# Nanobody mutations at a helical site on Heyndrickxia 6-phosphogluconolactonase

A lone cysteine lies in a loop beside a set of helices that display both hydrophobic and acidic side chains. Together they form the site examined here on 6-phosphogluconolactonase from Heyndrickxia, whose sequence may represent a single domain. The binder is a 125-residue nanobody. All structures and binding effects described are inferred by computation, and none is measured.

Target sequence: MQVGEFAKLVNASKDTIRHYEEMKLLKPKWNKNRKDYQEKEVNDFQVIIELKEMGLSLKDIQLLFELKEKVGCGQVELFQGVYKKLIDQLDAVQKEEEILRRRKQALETQAKIIKGYL

Starting nanobody: QVQLVESGGGSVQAGGSLRLSCAASGYTSSIRIMGWFRQAPGKEREGVAALYTSNGITYYADSVKGRFTVSLDNAKNTVYLQMNSLKPEDTALYYCAARELLGWGNFNPKLYQYWGQGTQVTVSA

Numbering is sequential along each chain and follows no antibody scheme. Mutations are always in the binder, and each variant is compared with its parent, the best design up to that point.

In the starting model, binder W104 in CDR3 lies against target V47, F65, K68 and L78. Nearby, binder L102 meets target L51, while binder L101 and L111 meet target F79. CDR2 runs along the target helix carrying E39, V42, N43 and Q46, and R32 of CDR1 forms a salt bridge with target E50.

## The middle of CDR3

In the L102P+G103T variant, the predicted hold on the target is weaker. Proline lies against target E50 where leucine reached L51, and threonine, like the glycine before it, only grazes the target. Binder I57 also leaves target V42. Hydrophobic contact thus seems to be given up for little return, and the starting design remains the parent.

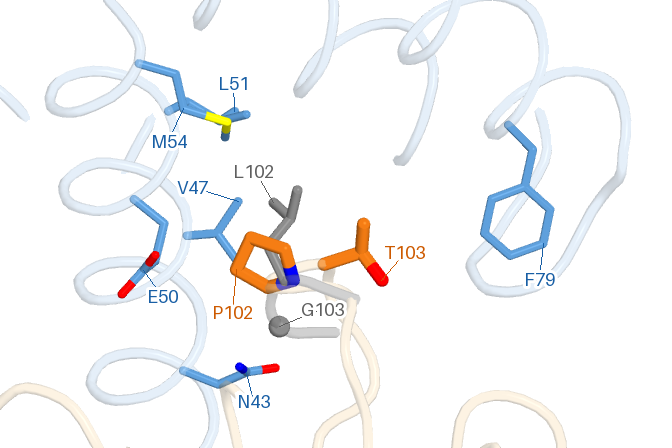
L102P+G103T near target E50, L51 and F79, with old side chains in gray, new ones in orange and target residues in blue. These views use one predicted model apiece and draw its polar contacts as dashes; only those that persist from model to model count as bonds in the text.

The binder with W104F+G105K is predicted to underperform the parent. No reliable bound arrangement emerges. Phenylalanine is smaller than tryptophan and lacks the ring NH that can hydrogen-bond to target D44, while lysine adds bulk at a position that made no consistent contact. Either could be responsible.

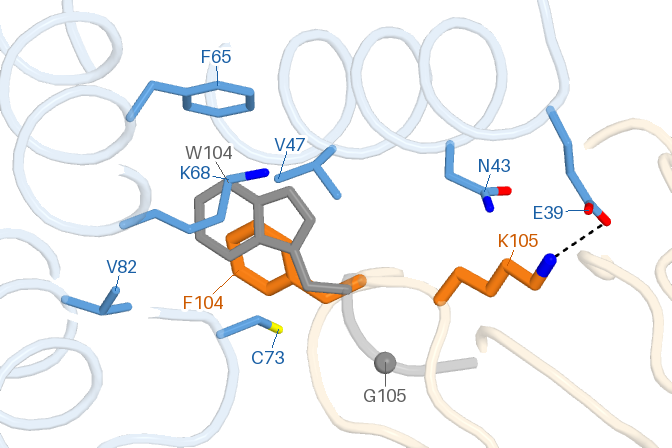
W104F+G105K near target V47, F65 and K68.

The G103M+W104L variant is expected to bind far less tightly than the parent, and its placement is uncertain. Both new side chains are hydrophobic, but leucine probably cannot span the surface that tryptophan covers, and methionine may crowd the adjacent position.

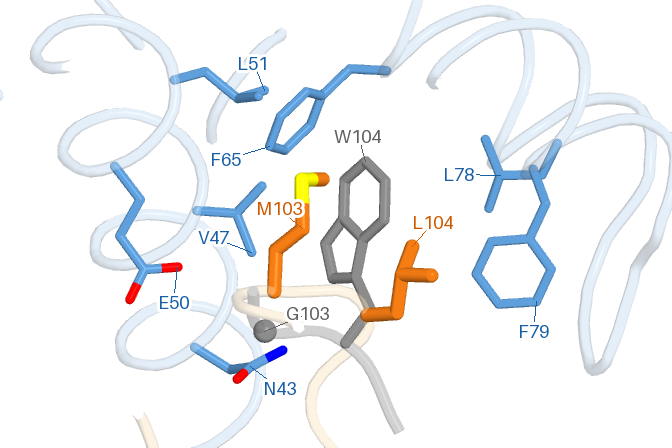
G103M+W104L near target V47, F65 and L78, with the variant laid onto the earlier design's pose.

## CDR2 and CDR3 along the target helix

As a result of Y59H+G103R, predicted affinity falls sharply. In the parent, binder Y59 of CDR2 rests on target E39, V42 and N43 and hydrogen-bonds to the N43 backbone. Histidine has less reach, and arginine puts a long, charged side chain into CDR3. The model settles on no clear pose, so the cause is unresolved.

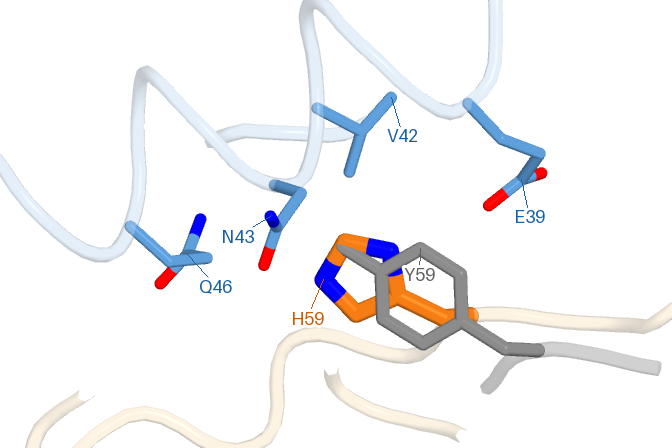
Y59H near target E39, V42 and N43.

In the Y59F+G103D variant, the modelled hold on the target is stronger. Phenylalanine loses the tyrosine's hydrogen bond and only brushes target E39. Aspartate, however, lies against target C73 and F79 and hydrogen-bonds to the backbone of G74, a suitable partner for a short carboxylate. Binder W104 gives up its bond to target D44 but reaches V82, while binder I57 and L111 lose target V42 and F79, respectively. The new contacts with the target loop plausibly outweigh these losses, and this variant becomes the parent.

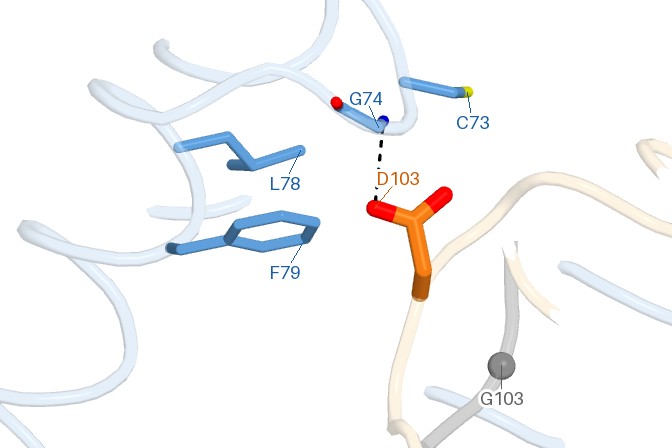
G103D near target C73, G74 and F79, with the old binder laid onto the new pose.

The binder with Y52R+F59Y+D103G+N106L is predicted to outbind the parent. In CDR2, arginine keeps the hydrogen bond to target N43 and the packing on Q46 that Y52 makes in the parent, and adds a salt bridge to E50. The restored Y59 again covers target E39, V42 and N43. The restored G103 gives up the target loop and bonds through its backbone to target N43 and E50, while L106 rests on N43 as asparagine did.

Elsewhere, binder I57 moves from target V10 to V42 and Q46, binder W104 gains target C73, and binder L102 leaves target L51. Charge pairing and a close backbone approach may both help, although no mutation is isolated. The variant is carried forward, differing from the start only by Y52R+N106L.

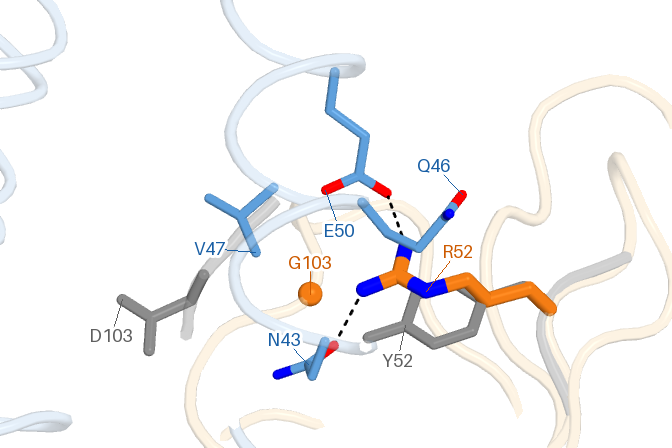
Y52R+D103G near target N43, Q46 and E50, with the old binder laid onto the new pose.

The L101E+L106G variant is expected to bind far less tightly than the parent. Glutamate makes more contact with target F79 than leucine does in this parent, but it sets a charge against a nonpolar ring. Glycine surrenders most of the contact with target N43. The bond from binder G103 to target E50 is lost, as is the packing of binder I57 on V42 and L111 on F79. CDR3 may be less well seated, despite a new hydrogen bond from binder Y59 to target N43 and packing of binder L102 on V47.

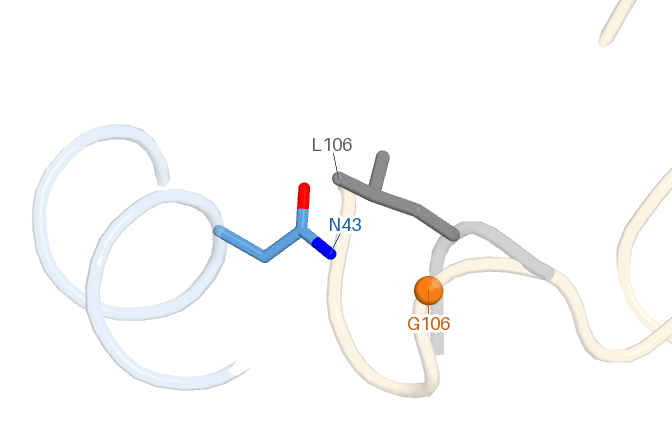
L106G near target N43, with the old binder laid onto the new pose.

## The glutamates at the edge of the site

With R32N+S54K, computed affinity increases. Asparagine in CDR1 replaces the salt bridge to target E50 with a hydrogen bond. Lysine in CDR2 forms a salt bridge to target E53, where serine had no lasting contact. Because binder R52 already pairs with E50, the positive charge may be better spent on the neighboring glutamate. Both mutations pass into the new parent.

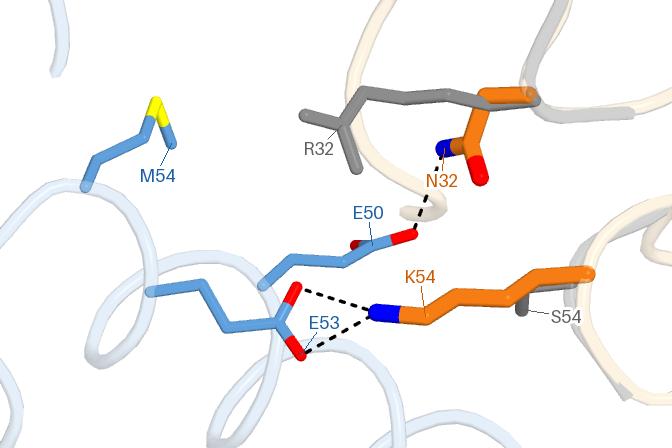
R32N+S54K near target E50, E53 and M54.

In the R52H+G103R variant, the predicted hold is much weaker, and no dependable pose is found. Histidine is short and mostly neutral, a poor substitute in the salt bridge to target E50. Arginine at binder position 103 may not fit where the glycine backbone approaches target N43 and E50.

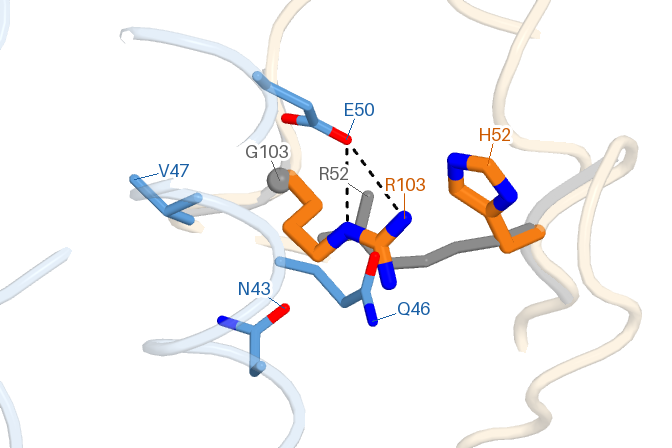
R52H+G103R near target N43, Q46 and E50.

## The hydrophobic patch and its flanks

The binder with I57T+Y59R+G103Y+L111N is predicted to fall far short of the parent. Y103 hydrogen-bonds to the backbone of target C73 and packs against C73, L78, F79 and V82, in place of glycine's bonds to N43 and E50. Meanwhile, T57 scarcely reaches target V42 and Q46, R59 retains only E39, and N111 nearly loses F79. Binder W104 leaves target V82, and binder N32 loses its bond to E50. One well-packed new ring apparently cannot offset losses across the interface.

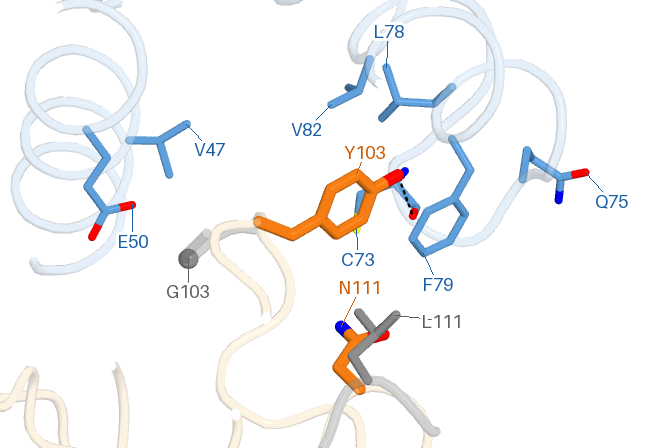
G103Y+L111N near target C73, L78, F79 and V82.

The W104M+N108L variant is expected to bind far less tightly than the parent. The parent's tryptophan touches target V47, L64, F65, K68, C73, L78 and V82, of which methionine keeps only K68 and C73. Leucine, like asparagine, merely skims the target loop. Binder K110 gains a bond to the target G74 backbone, but binder N32, L101 and G103 lose contacts with E50, F79 and N43, respectively. The likeliest explanation is that a slender chain cannot replace a broad ring on this patch.

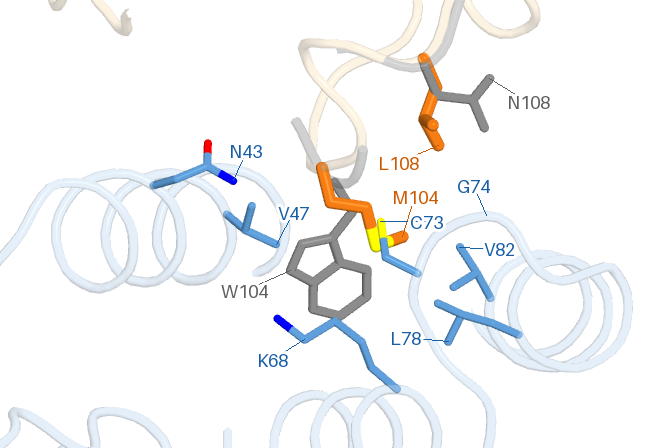
W104M+N108L near target V47, K68, C73, L78 and V82.

As a result of N32R+R52Y+Y59H+L111I, predicted affinity drops steeply. The salt bridge to target E50 passes from binder position 52 back to 32, and Y52 keeps the contact with target Q46 without the bond to N43. H59 hydrogen-bonds to target E39 and still covers V42 and N43, and I111 stays on F79. Binder L102 regains target L51, but binder I57 leaves V42 and Q46, and the binder Y60 backbone releases E39. This suggests that a bridge from CDR1 does not compensate for looser contact along CDR2.

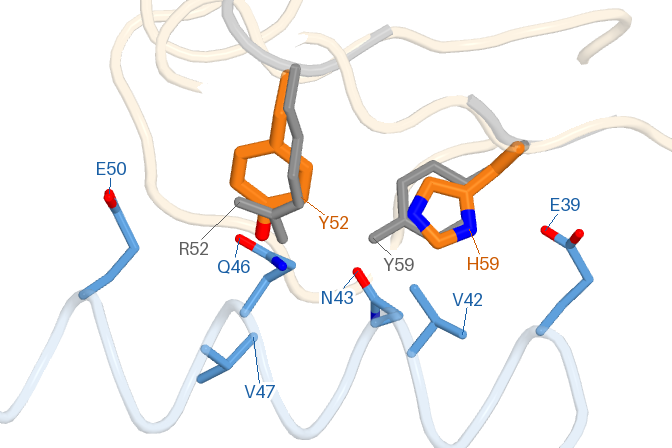
R52Y+Y59H near target E39, N43, Q46 and E50.

In the N32I+K54I+G103P+W104P variant, the modelled hold is much weaker, with no trustworthy pose. The isoleucines cannot make polar bonds to target E50 and E53. Consecutive prolines remove the tryptophan ring, eliminate backbone NH groups and constrain CDR3. Any of these changes could be costly.

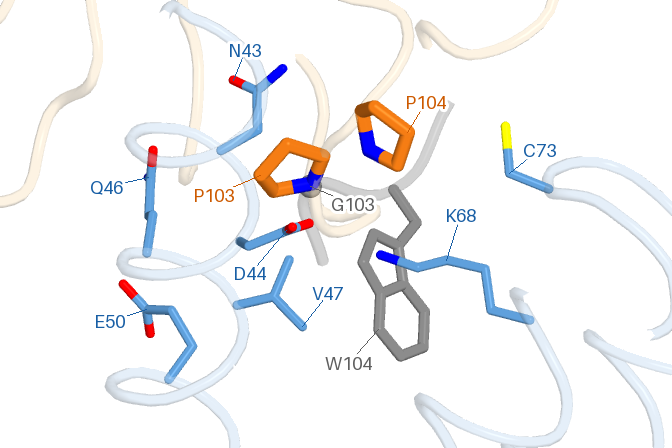
G103P+W104P near target N43, V47, E50 and K68.

## Contacts around target Q46 and E50

The binder with R52F+I57F+L106E+L111S is predicted to underperform the parent by a wide margin, and its position is poorly defined. F52 cannot form a salt bridge with target E50, and F57 adds bulk where isoleucine met V42 and Q46. E106 brings negative charge toward an acidic helix, while S111 offers little surface to target F79. Their separate effects cannot be distinguished.

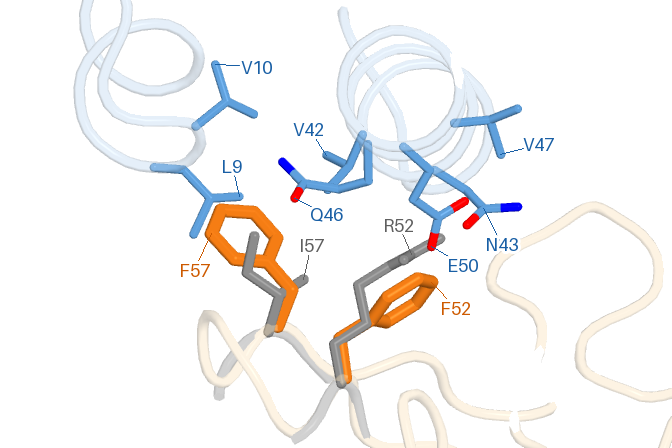
R52F+I57F near target V42, Q46 and E50, with the variant laid onto the earlier design's pose.

The R52Y+K54G variant is expected to bind far less tightly than the parent. Tyrosine preserves the hydrogen bond to target N43 and the packing on Q46, but the salt bridges to E50 and E53 disappear. The binder Y60 backbone also loses its bond to target E39. With so little else altered, this is the clearest indication that positive charge on CDR2 matters, though it does not separate the two positions.

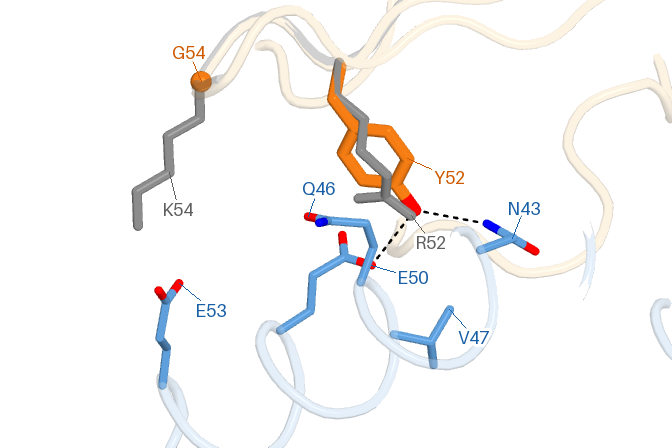
R52Y+K54G near target Q46, E50 and E53.

With N32D+G103N, computed affinity decreases greatly, and no convincing pose remains. Aspartate would face the like-charged target E50, to which binder N32 hydrogen-bonds. Asparagine at binder position 103 may disturb the backbone bonds to target N43 and E50. The parent is retained.

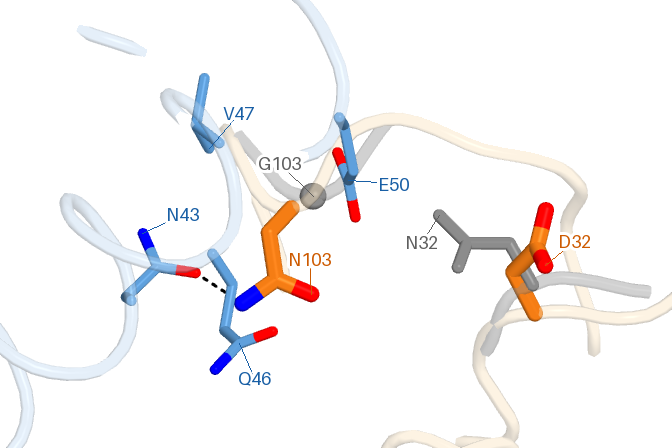
N32D+G103N near target N43, Q46 and E50.

## What the predictions favor

The best design overall carries R32N+Y52R+S54K+N106L. It is predicted to bind far better than the starting nanobody, and its interface is modelled with confidence.

Final nanobody: QVQLVESGGGSVQAGGSLRLSCAASGYTSSINIMGWFRQAPGKEREGVAALRTKNGITYYADSVKGRFTVSLDNAKNTVYLQMNSLKPEDTALYYCAARELLGWGLFNPKLYQYWGQGTQVTVSA

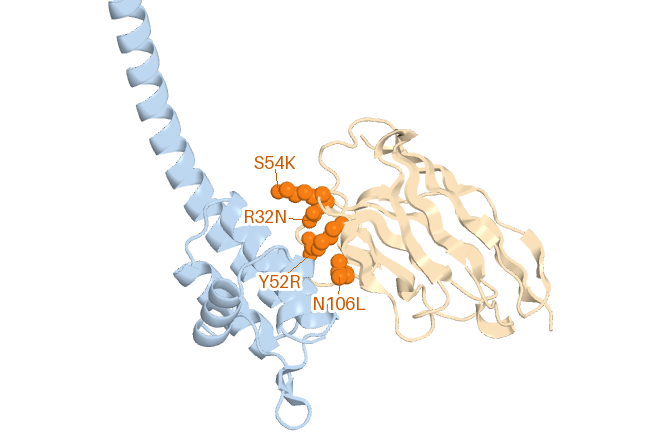
The final complex, with the target in pale blue, the binder in pale orange and side chains that differ from the start as orange spheres.

The predictions favor tryptophan at binder position 104, spread over the largely hydrophobic patch around target V47, F65, L78 and V82. Every replacement fares worse, although each comes with other mutations. Leucines at binder positions 101 and 111 suit target F79, and leucine at 106 rests on target N43.

The acidic edge favors long, positive side chains on CDR2, with binder R52 facing target E50 and K54 facing E53, supported by a neutral hydrogen-bond donor at binder position 32. Along the same helix, binder N55 bonds to target Q46, I57 and Y59 supply packing around V42, and the binder's Y60 backbone and K65 side chain engage E39.

Glycine at binder position 103 appears to let the backbone approach target N43 and E50. Aspartate there also features in an improved variant, with different contacts, whereas variants with the other side chains tried all fare worse. Overall, the predictions argue against shrinking W104, placing proline in the middle of CDR3, stripping positive charge from CDR2, or introducing acidic residues at binder positions 32, 101 and 106.